# Antibody Fv design against a Spirurina MATH domain-containing protein

Target (residues written without a prefix): MALPGNCLRSNIFRDAALPEACWQLCLYPGGKRLENANNVSLFLKMSSTSPTREVRIKVEYRFYFLNDNDQALFSNVNVGEFHAKPPKGGHSWGLRNIPRQKVSAAMDYQF

Starting Fv (heavy chain H: and light chain L:, each numbered sequentially): VH: EVQLQQSGPELVKPGASVKISCKASGYSITFRAINWVKQSHGKSLEWIGDILALNGRISYNQKFKARATLTVDKSSSTAYMELRSLTSEDSAVYYCVKQGSAIVGEGGLDVWGTGTTVTVSS VL: DIVMTQSPASLAVSLGQRATISCRASKSLNLGYNIQLHWYQQKPGQPPKLLIYLVSKLESGVPVRFSGSGSGTDFTLNIHPVEEEDVATYYCQHSDYYTSTFGSGTKLEIK

This is the structural model for those sequences.
Amino acid sequence: MALPGNCLRSNIFRDAALPEACWQLCLYPGGKRLENANNVSLFLKMSSTSPTREVRIKVEYRFYFLNDNDQALFSNVNVGEFHAKPPKGGHSWGLRNIPRQKVSAAMDYQF
Amino acid sequence: EVQLQQSGPELVKPGASVKISCKASGYSITFRAINWVKQSHGKSLEWIGDILALNGRISYNQKFKARATLTVDKSSSTAYMELRSLTSEDSAVYYCVKQGSAIVGEGGLDVWGTGTTVTVSS
Amino acid sequence: DIVMTQSPASLAVSLGQRATISCRASKSLNLGYNIQLHWYQQKPGQPPKLLIYLVSKLESGVPVRFSGSGSGTDFTLNIHPVEEEDVATYYCQHSDYYTSTFGSGTKLEIK
């Protein structure tokens, strides 16, 4: 049983069009917070690649939720304004209450 | 039962191009990157690049970037690698390989294709 | 780019004994997410086969006599007990969003 706040993280990725930012998916199998504990939470996190450089960008992103045969059960499109202000960590947007199911997640994005 | 079936062996002249096909079955190629790997005569493995059909994202090993082109046809579930300006150093077995995770670069390379032997003869 | 260095290049082990294969990364792979360090087995005339992913997780169908461990820059594949069918070349691999790098391989033989 996963506890709220326990996080599984993807590798960090970057886009050449915005080299000052790096990105990571953060999955919370037991929900991000206690009030999300019956659900799964999934967030896209942006951080600055520099300990001092502030980054602000508006991103359209889509999460895909897949069954065991890699078929999309549903997807969710969001627009998030990400603002990383070092020395603070990153900035995340996402979904707090995804119904608990067997889930593989994929993502697509656009600046 | 996931399978990656590659096109047959190629015998080509120096300076020519080759285009290798990789047909996927048993899963959707939309959400898992296809990687391409070169294996020189019984030895080292070299990653050539990967392609994610979902959004058309491609990454190349810099060594191959000028001469390689990765494409995918979602409707036929087939990935392709074209390698141009061939020399004898390109004689090798080429594999297509499925990404183990829906996230690029994660989960290892879990299903390997049948391999395509390319022989560049003078 | 990260360079993966394997040792030894070849290894001869008696049946029933332990084989230990090392893989060293030129930079730490402790990057705040699951370590993308994987092991492959290649028998003569066959494609490589995934054995272990994420340092220590066995791929489906792989016998428990294979195990992986490590962190930082140093990683190990262990085979115990060694059996006849384990004659093969073993490769480590690291990958991220942009690139993938293989070790040079370790050939295992039965003495």

All structures and binding effects here are computed predictions, not experimental findings.

## Round 1

The replacement H:p.Tyr27Ala is in CDR-H1, where the tyrosine grazes Asn69 and Asp70. The variant's predicted grip on the target is tighter than before, and it becomes the incumbent. Alanine still grazes Asn69, while H:Ser28 loses its packing on Asp70. The ring appears dispensable, though the contacts do not explain the gain.

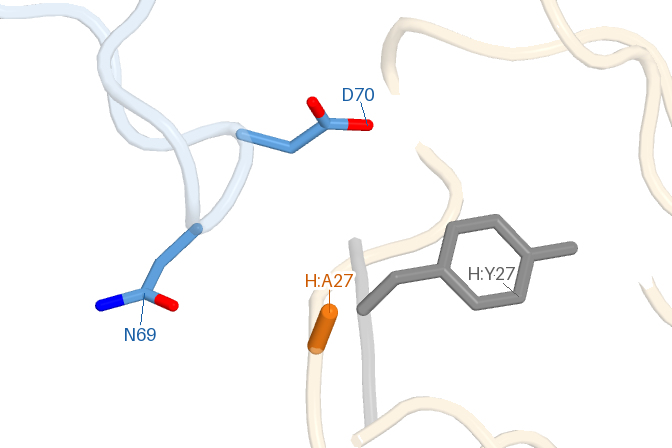
H:p.Tyr27Ala beside Asn69 and Asp70, with the old side chain in gray, the new one in orange and target residues in blue. The close-ups each come from a single predicted structure, whose polar contacts are dashed; the discussion ignores those that don't recur across predictions.

## Round 2

H:p.Gly107Ala changes a CDR-H3 glycine with no stable target contact. It probably improves predicted binding and is carried forward.

Alanine makes no stable contact either, but the pose shifts. H:Ala27 packs on Asn69, H:Ser28 forms a backbone hydrogen bond with it, and H:Arg32 bonds to Ser104. CDR-H3 gives up contacts with Ser10, Asn11 and Ala106. Alanine may act indirectly, by restricting the loop's shape.

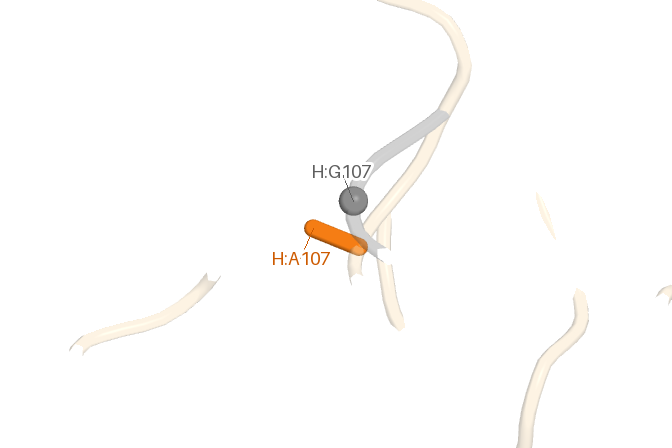
H:p.Gly107Ala, with no target residue near enough to draw.

## Round 3

H:p.Leu54Thr alters a CDR-H2 leucine lying against Tyr64 and Asp108. Following this replacement, the target is predicted to be bound worse than by the incumbent. Threonine touches only Asp108, and neighbouring H:Asn55 loses its hydrogen bond and packing there. The shorter, more polar side chain seems unable to cover the Tyr64 ring.

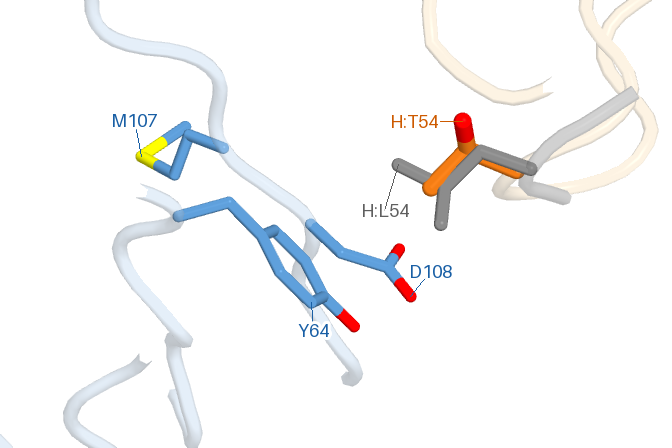
H:p.Leu54Thr with Tyr64, Met107 and Asp108.

## Round 4

H:p.Val104Gln and L:p.Tyr98Trp come together. The CDR-H3 valine nestles against Leu8, Leu25 and Leu27, while the CDR-L3 tyrosine packs on Phe13 and Arg14 and bonds to the Arg14 backbone. The variant's modelled grip is far looser than the incumbent's.

Glutamine only brushes Arg9, and tryptophan keeps just the Arg14 packing. H:Ile103 also loses its backbone bond to Ala105. A polar amide plausibly suits the leucine patch poorly, but either replacement could be responsible.

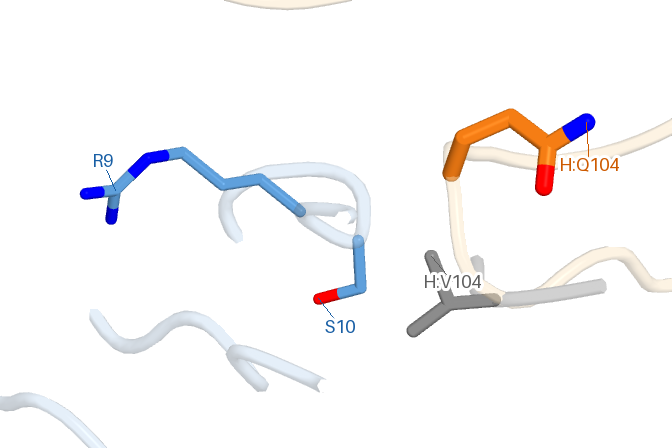
H:p.Val104Gln with Arg9 and Ser10, the old binder laid onto the new pose.

## Round 5

L:p.Tyr97Thr replaces a CDR-L3 tyrosine that hydrogen-bonds to Asn11 and rests on Asn11, Ile12 and Phe13. It probably makes no real difference to predicted binding, so the incumbent stays. Threonine trades those contacts for a hydrogen bond to the Ile12 backbone, suggesting that the ring contributes little net benefit.

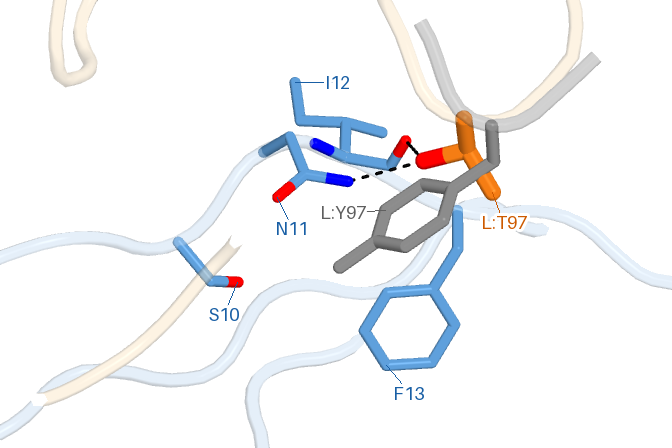
L:p.Tyr97Thr beside Asn11, Ile12 and Phe13.

## Round 6

H:p.Gly105Glu changes a CDR-H3 glycine that skims Ser10 and Asn11. The target is now expected to be bound worse than by the incumbent. Glutamate reaches Leu8, but H:Glu106 loses its backbone bond to Asn11, and light-chain packing on Ser10 and Ile12 goes. A charge beside leucine, or the loss of glycine's flexibility, may unsettle the loop.

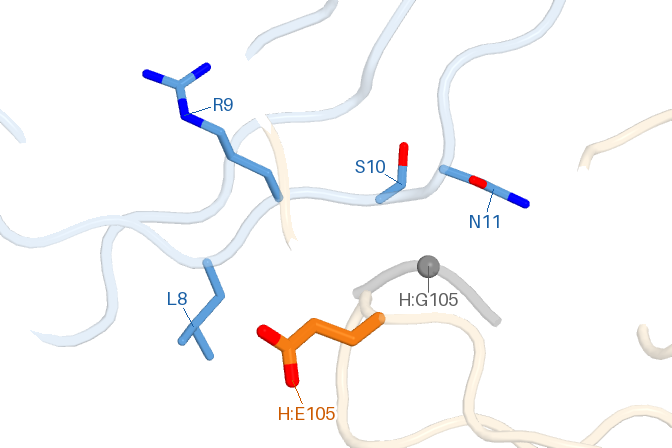
H:p.Gly105Glu with Leu8, Arg9, Ser10 and Asn11.

## Round 7

H:p.Val104Trp changes the valine on the three leucines, and L:p.Tyr97Met changes the tyrosine along Asn11 to Phe13. The variant's computed grip is looser than the incumbent's.

Tryptophan contacts Leu27, Leu42 and Ala105 but leaves Leu8 and Leu25, and the backbone bond from H:Ile103 to Ala105 breaks. Methionine keeps only Phe13. Since L:Tyr97 tolerated threonine, tryptophan's bulk is the likelier cause, though it is not tested alone.

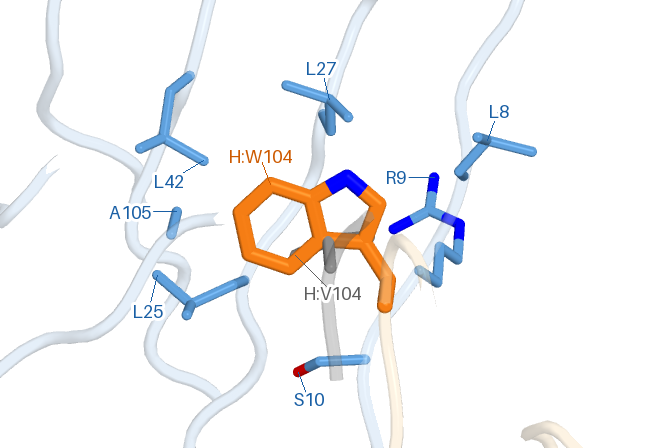
H:p.Val104Trp among Leu8, Leu25, Leu27, Leu42 and Ala105.

## Round 8

L:p.Tyr33Phe removes the hydroxyl from a CDR-L1 ring lying along Arg9, Ser10, Asn11 and Ile12. This probably leaves predicted binding unchanged, and the incumbent stands. Phenylalanine packs on the same residues, so the ring appears to supply the contact without help from the hydroxyl.

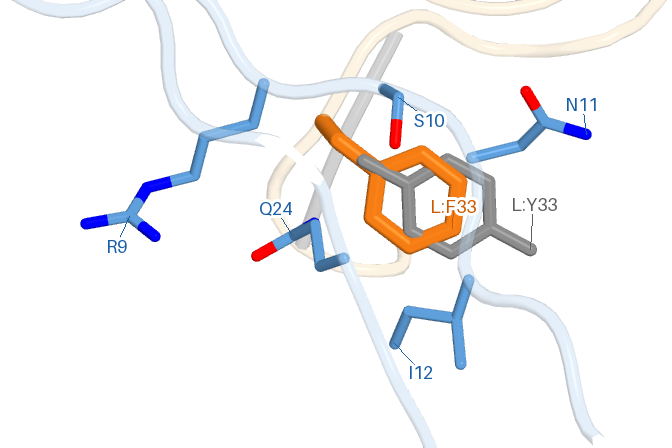
L:p.Tyr33Phe with Arg9 to Ile12 and Gln24.

## Round 9

L:p.Tyr97Arg puts a positive charge in place of the tyrosine touching Asn11, Ile12 and Phe13. The target is predicted to be bound about as well as by the incumbent, which is retained. Arginine packs only on Phe13. As with threonine, the tyrosine's contacts seem expendable.

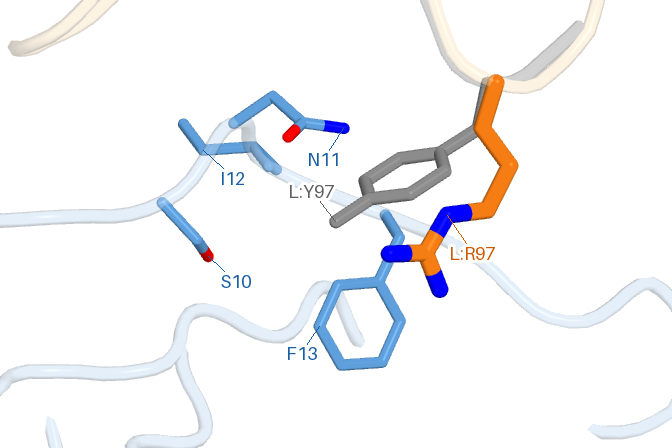
L:p.Tyr97Arg beside Asn11, Ile12 and Phe13.

## Round 10

H:p.Glu106Arg reverses the charge of a CDR-H3 residue that packs on Asn11 and bonds to it through both backbone and side chain. The variant's predicted grip is looser than the incumbent's.

Arginine finds no lasting contact. H:Val104 leaves Leu25, H:Ile103 loses its Ala105 bond, and the salt bridge between H:Lys98 and Asp70 breaks. The spread of these losses suggests that the whole loop is disturbed.

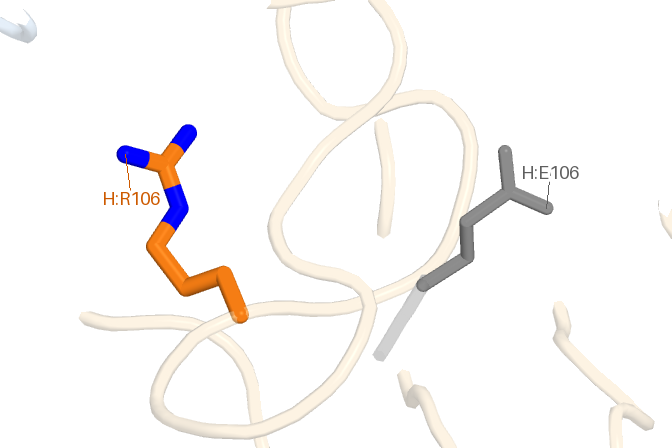
H:p.Glu106Arg, the old binder laid onto the new pose, with no target residue near enough to draw.

## Round 11

H:p.Ala102Leu in CDR-H3 is paired with L:p.Gly32Glu in CDR-L1. The alanine lightly touches Ser104, and the glycine Arg9 and Gln24. The pair probably improves predicted binding, and this variant becomes the incumbent.

Leucine only grazes Ser104, and glutamate Asn11. However, L:Tyr33 gains a backbone bond to Asn11 and packing on Gln24, and L:Asn34 bonds to the Arg9 backbone. H:Glu106 gives up its Asn11 bonds, and H:Lys98 its salt bridge. A better-seated CDR-L1 may outweigh these losses, but neither replacement can be credited alone.

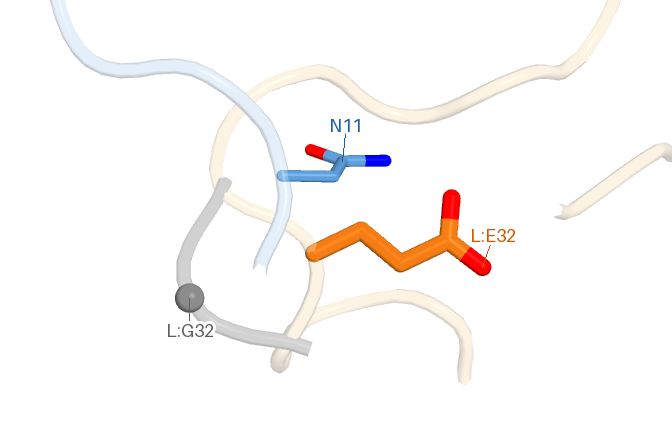
L:p.Gly32Glu near Asn11, the old binder laid onto the new pose.

## Round 12

H:p.Phe31His comes with L:p.Glu32Gln. The CDR-H1 phenylalanine sits against Tyr64, Leu66, Ala72 and Ala106, while the glutamate just brushes Asn11. Following these replacements, the target is expected to be bound far worse than by the incumbent.

Histidine keeps Tyr64 and Leu66 and bonds to the Asp70 backbone, but loses both alanines. Glutamine still brushes Asn11. A polar ring in a hydrophobic pocket is the likelier problem, although the effects are not separated.

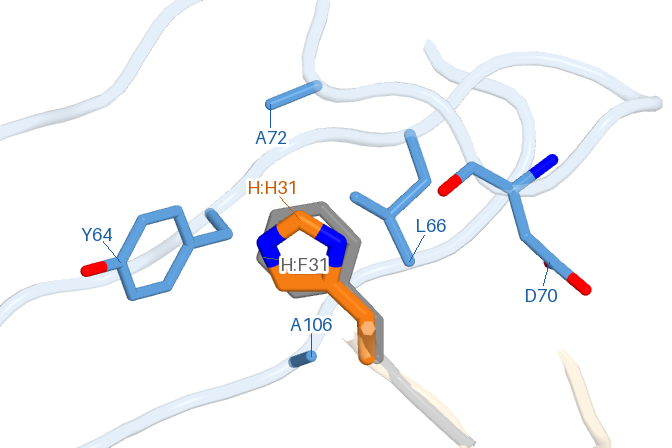
H:p.Phe31His with Tyr64, Leu66, Asp70, Ala72 and Ala106.

## Round 13

H:p.Phe31Arg changes the same pocket-filling phenylalanine, this time alone. The variant's modelled grip is far looser than the incumbent's.

Arginine packs on Leu66 and Asp70 and bonds to the Asp70 backbone, abandoning Tyr64 and both alanines. H:Ser28 loses its Asn69 bond, and CDR-H2 loses contacts with Asp108. As with histidine, a new hydrogen bond apparently cannot repay lost hydrophobic packing.

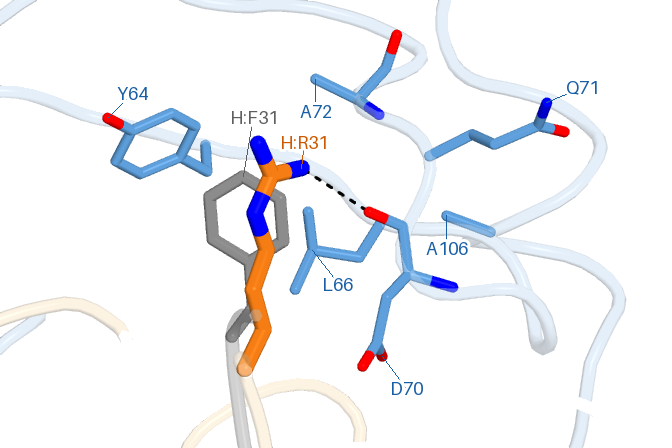
H:p.Phe31Arg with Tyr64, Leu66, Asp70, Ala72 and Ala106.

## Round 14

H:p.Gly26Leu and H:p.Leu102Tyr enlarge residues in CDR-H1 and CDR-H3 that skim Asn69 and Ser104, respectively. Together they probably make little difference to predicted binding, and neither is kept.

The new leucine still skims Asn69, and tyrosine has no stable contact. H:Ile103 exchanges Leu27 and its Ala105 bond for Leu8, while H:Val104 gains Ser10. These trades may roughly cancel.

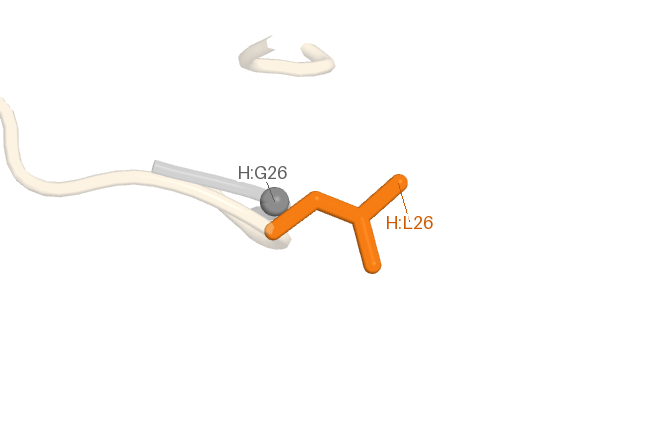
H:p.Gly26Leu, with no target residue near enough to draw.

## Round 15

H:p.Arg32Ile is combined with L:p.Asn34Glu. The CDR-H1 arginine forms a salt bridge with Asp70 and bonds to Ser104. The CDR-L1 asparagine bonds to the Arg9 backbone and, through both backbone and side chain, to Asn11. The target is predicted to be bound far worse than by the incumbent.

The variant has no reliable pose from which to read contacts. Isoleucine cannot form the salt bridge, and glutamate lacks asparagine's side-chain hydrogen-bond donor, so either could be to blame.

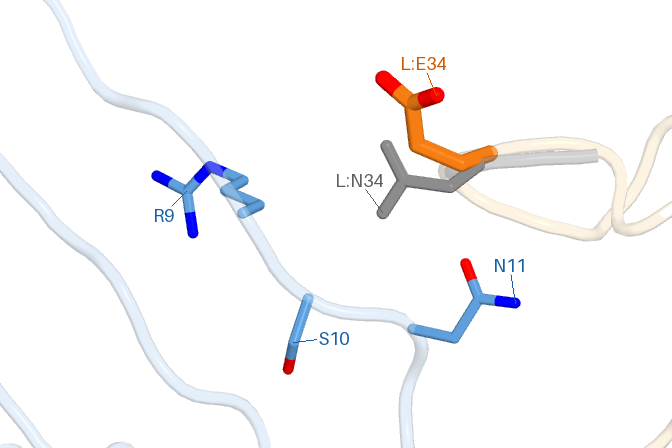
L:p.Asn34Glu with Arg9, Ser10 and Asn11, the variant laid onto the earlier design's pose.

## Round 16

L:p.Asn34Asp alone replaces the asparagine bonded to Arg9 and Asn11. The variant's predicted grip is far looser than the incumbent's, and its pose cannot be placed with confidence. Aspartate is nearly the same size but swaps the donating amide for a negative charge. It probably cannot satisfy the Arg9 backbone carbonyl, a limitation glutamate shares.

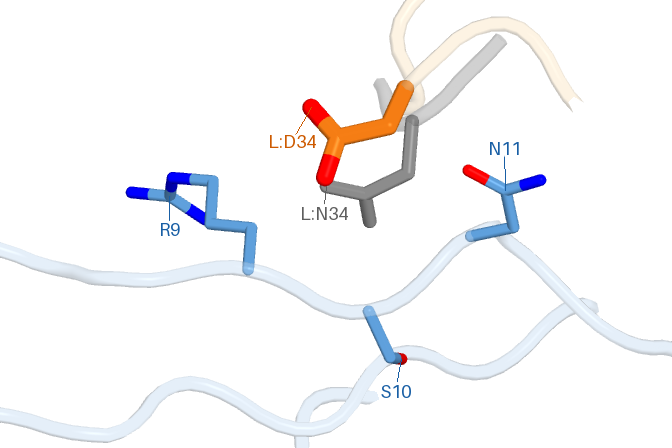
L:p.Asn34Asp with Arg9, Ser10 and Asn11, the variant laid onto the earlier design's pose.

## What the target wants from a binder

The best design overall comes from round 11 and carries H:p.Tyr27Ala, H:p.Ala102Leu, H:p.Gly107Ala and L:p.Gly32Glu. It is predicted to bind far better than the starting Fv, with a confidently modelled interface.

Final sequence: VH: EVQLQQSGPELVKPGASVKISCKASGASITFRAINWVKQSHGKSLEWIGDILALNGRISYNQKFKARATLTVDKSSSTAYMELRSLTSEDSAVYYCVKQGSLIVGEAGLDVWGTGTTVTVSS VL: DIVMTQSPASLAVSLGQRATISCRASKSLNLEYNIQLHWYQQKPGQPPKLLIYLVSKLESGVPVRFSGSGSGTDFTLNIHPVEEEDVATYYCQHSDYYTSTFGSGTKLEIK

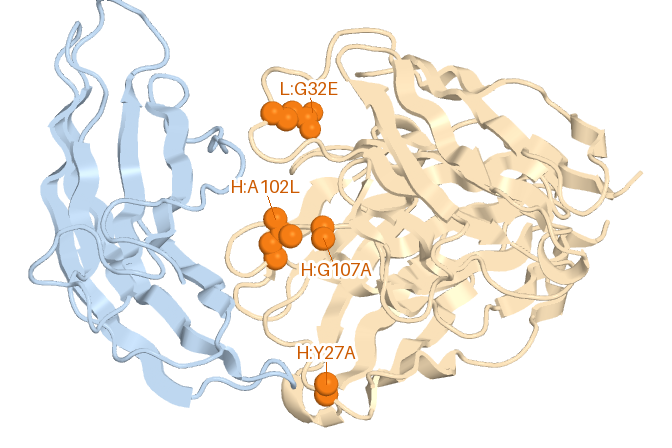
The final complex, with the target in pale blue, the binder in pale orange and side chains that differ from the start as orange spheres.

The predictions favor a hydrophobic ring at H:Phe31 for the pocket around Tyr64 and Leu66, leucine at H:Leu54 over Tyr64, and a neutral amide at L:Asn34 facing Arg9 and Asn11. Paired replacements also suggest keeping a compact hydrophobe at H:Val104 on the three leucines and, less certainly, the positive charge of H:Arg32 opposite Asp70. L:Tyr33 can do without its hydroxyl, and L:Tyr97 accepts quite different side chains.

The models disfavor polar residues on the hydrophobic patches, acids at L:Asn34, glutamate at H:Gly105 and arginine at H:Glu106. The predicted gains all come from positions that touch the target lightly or not at all, which points to keeping the anchors and adjusting the loop residues around them.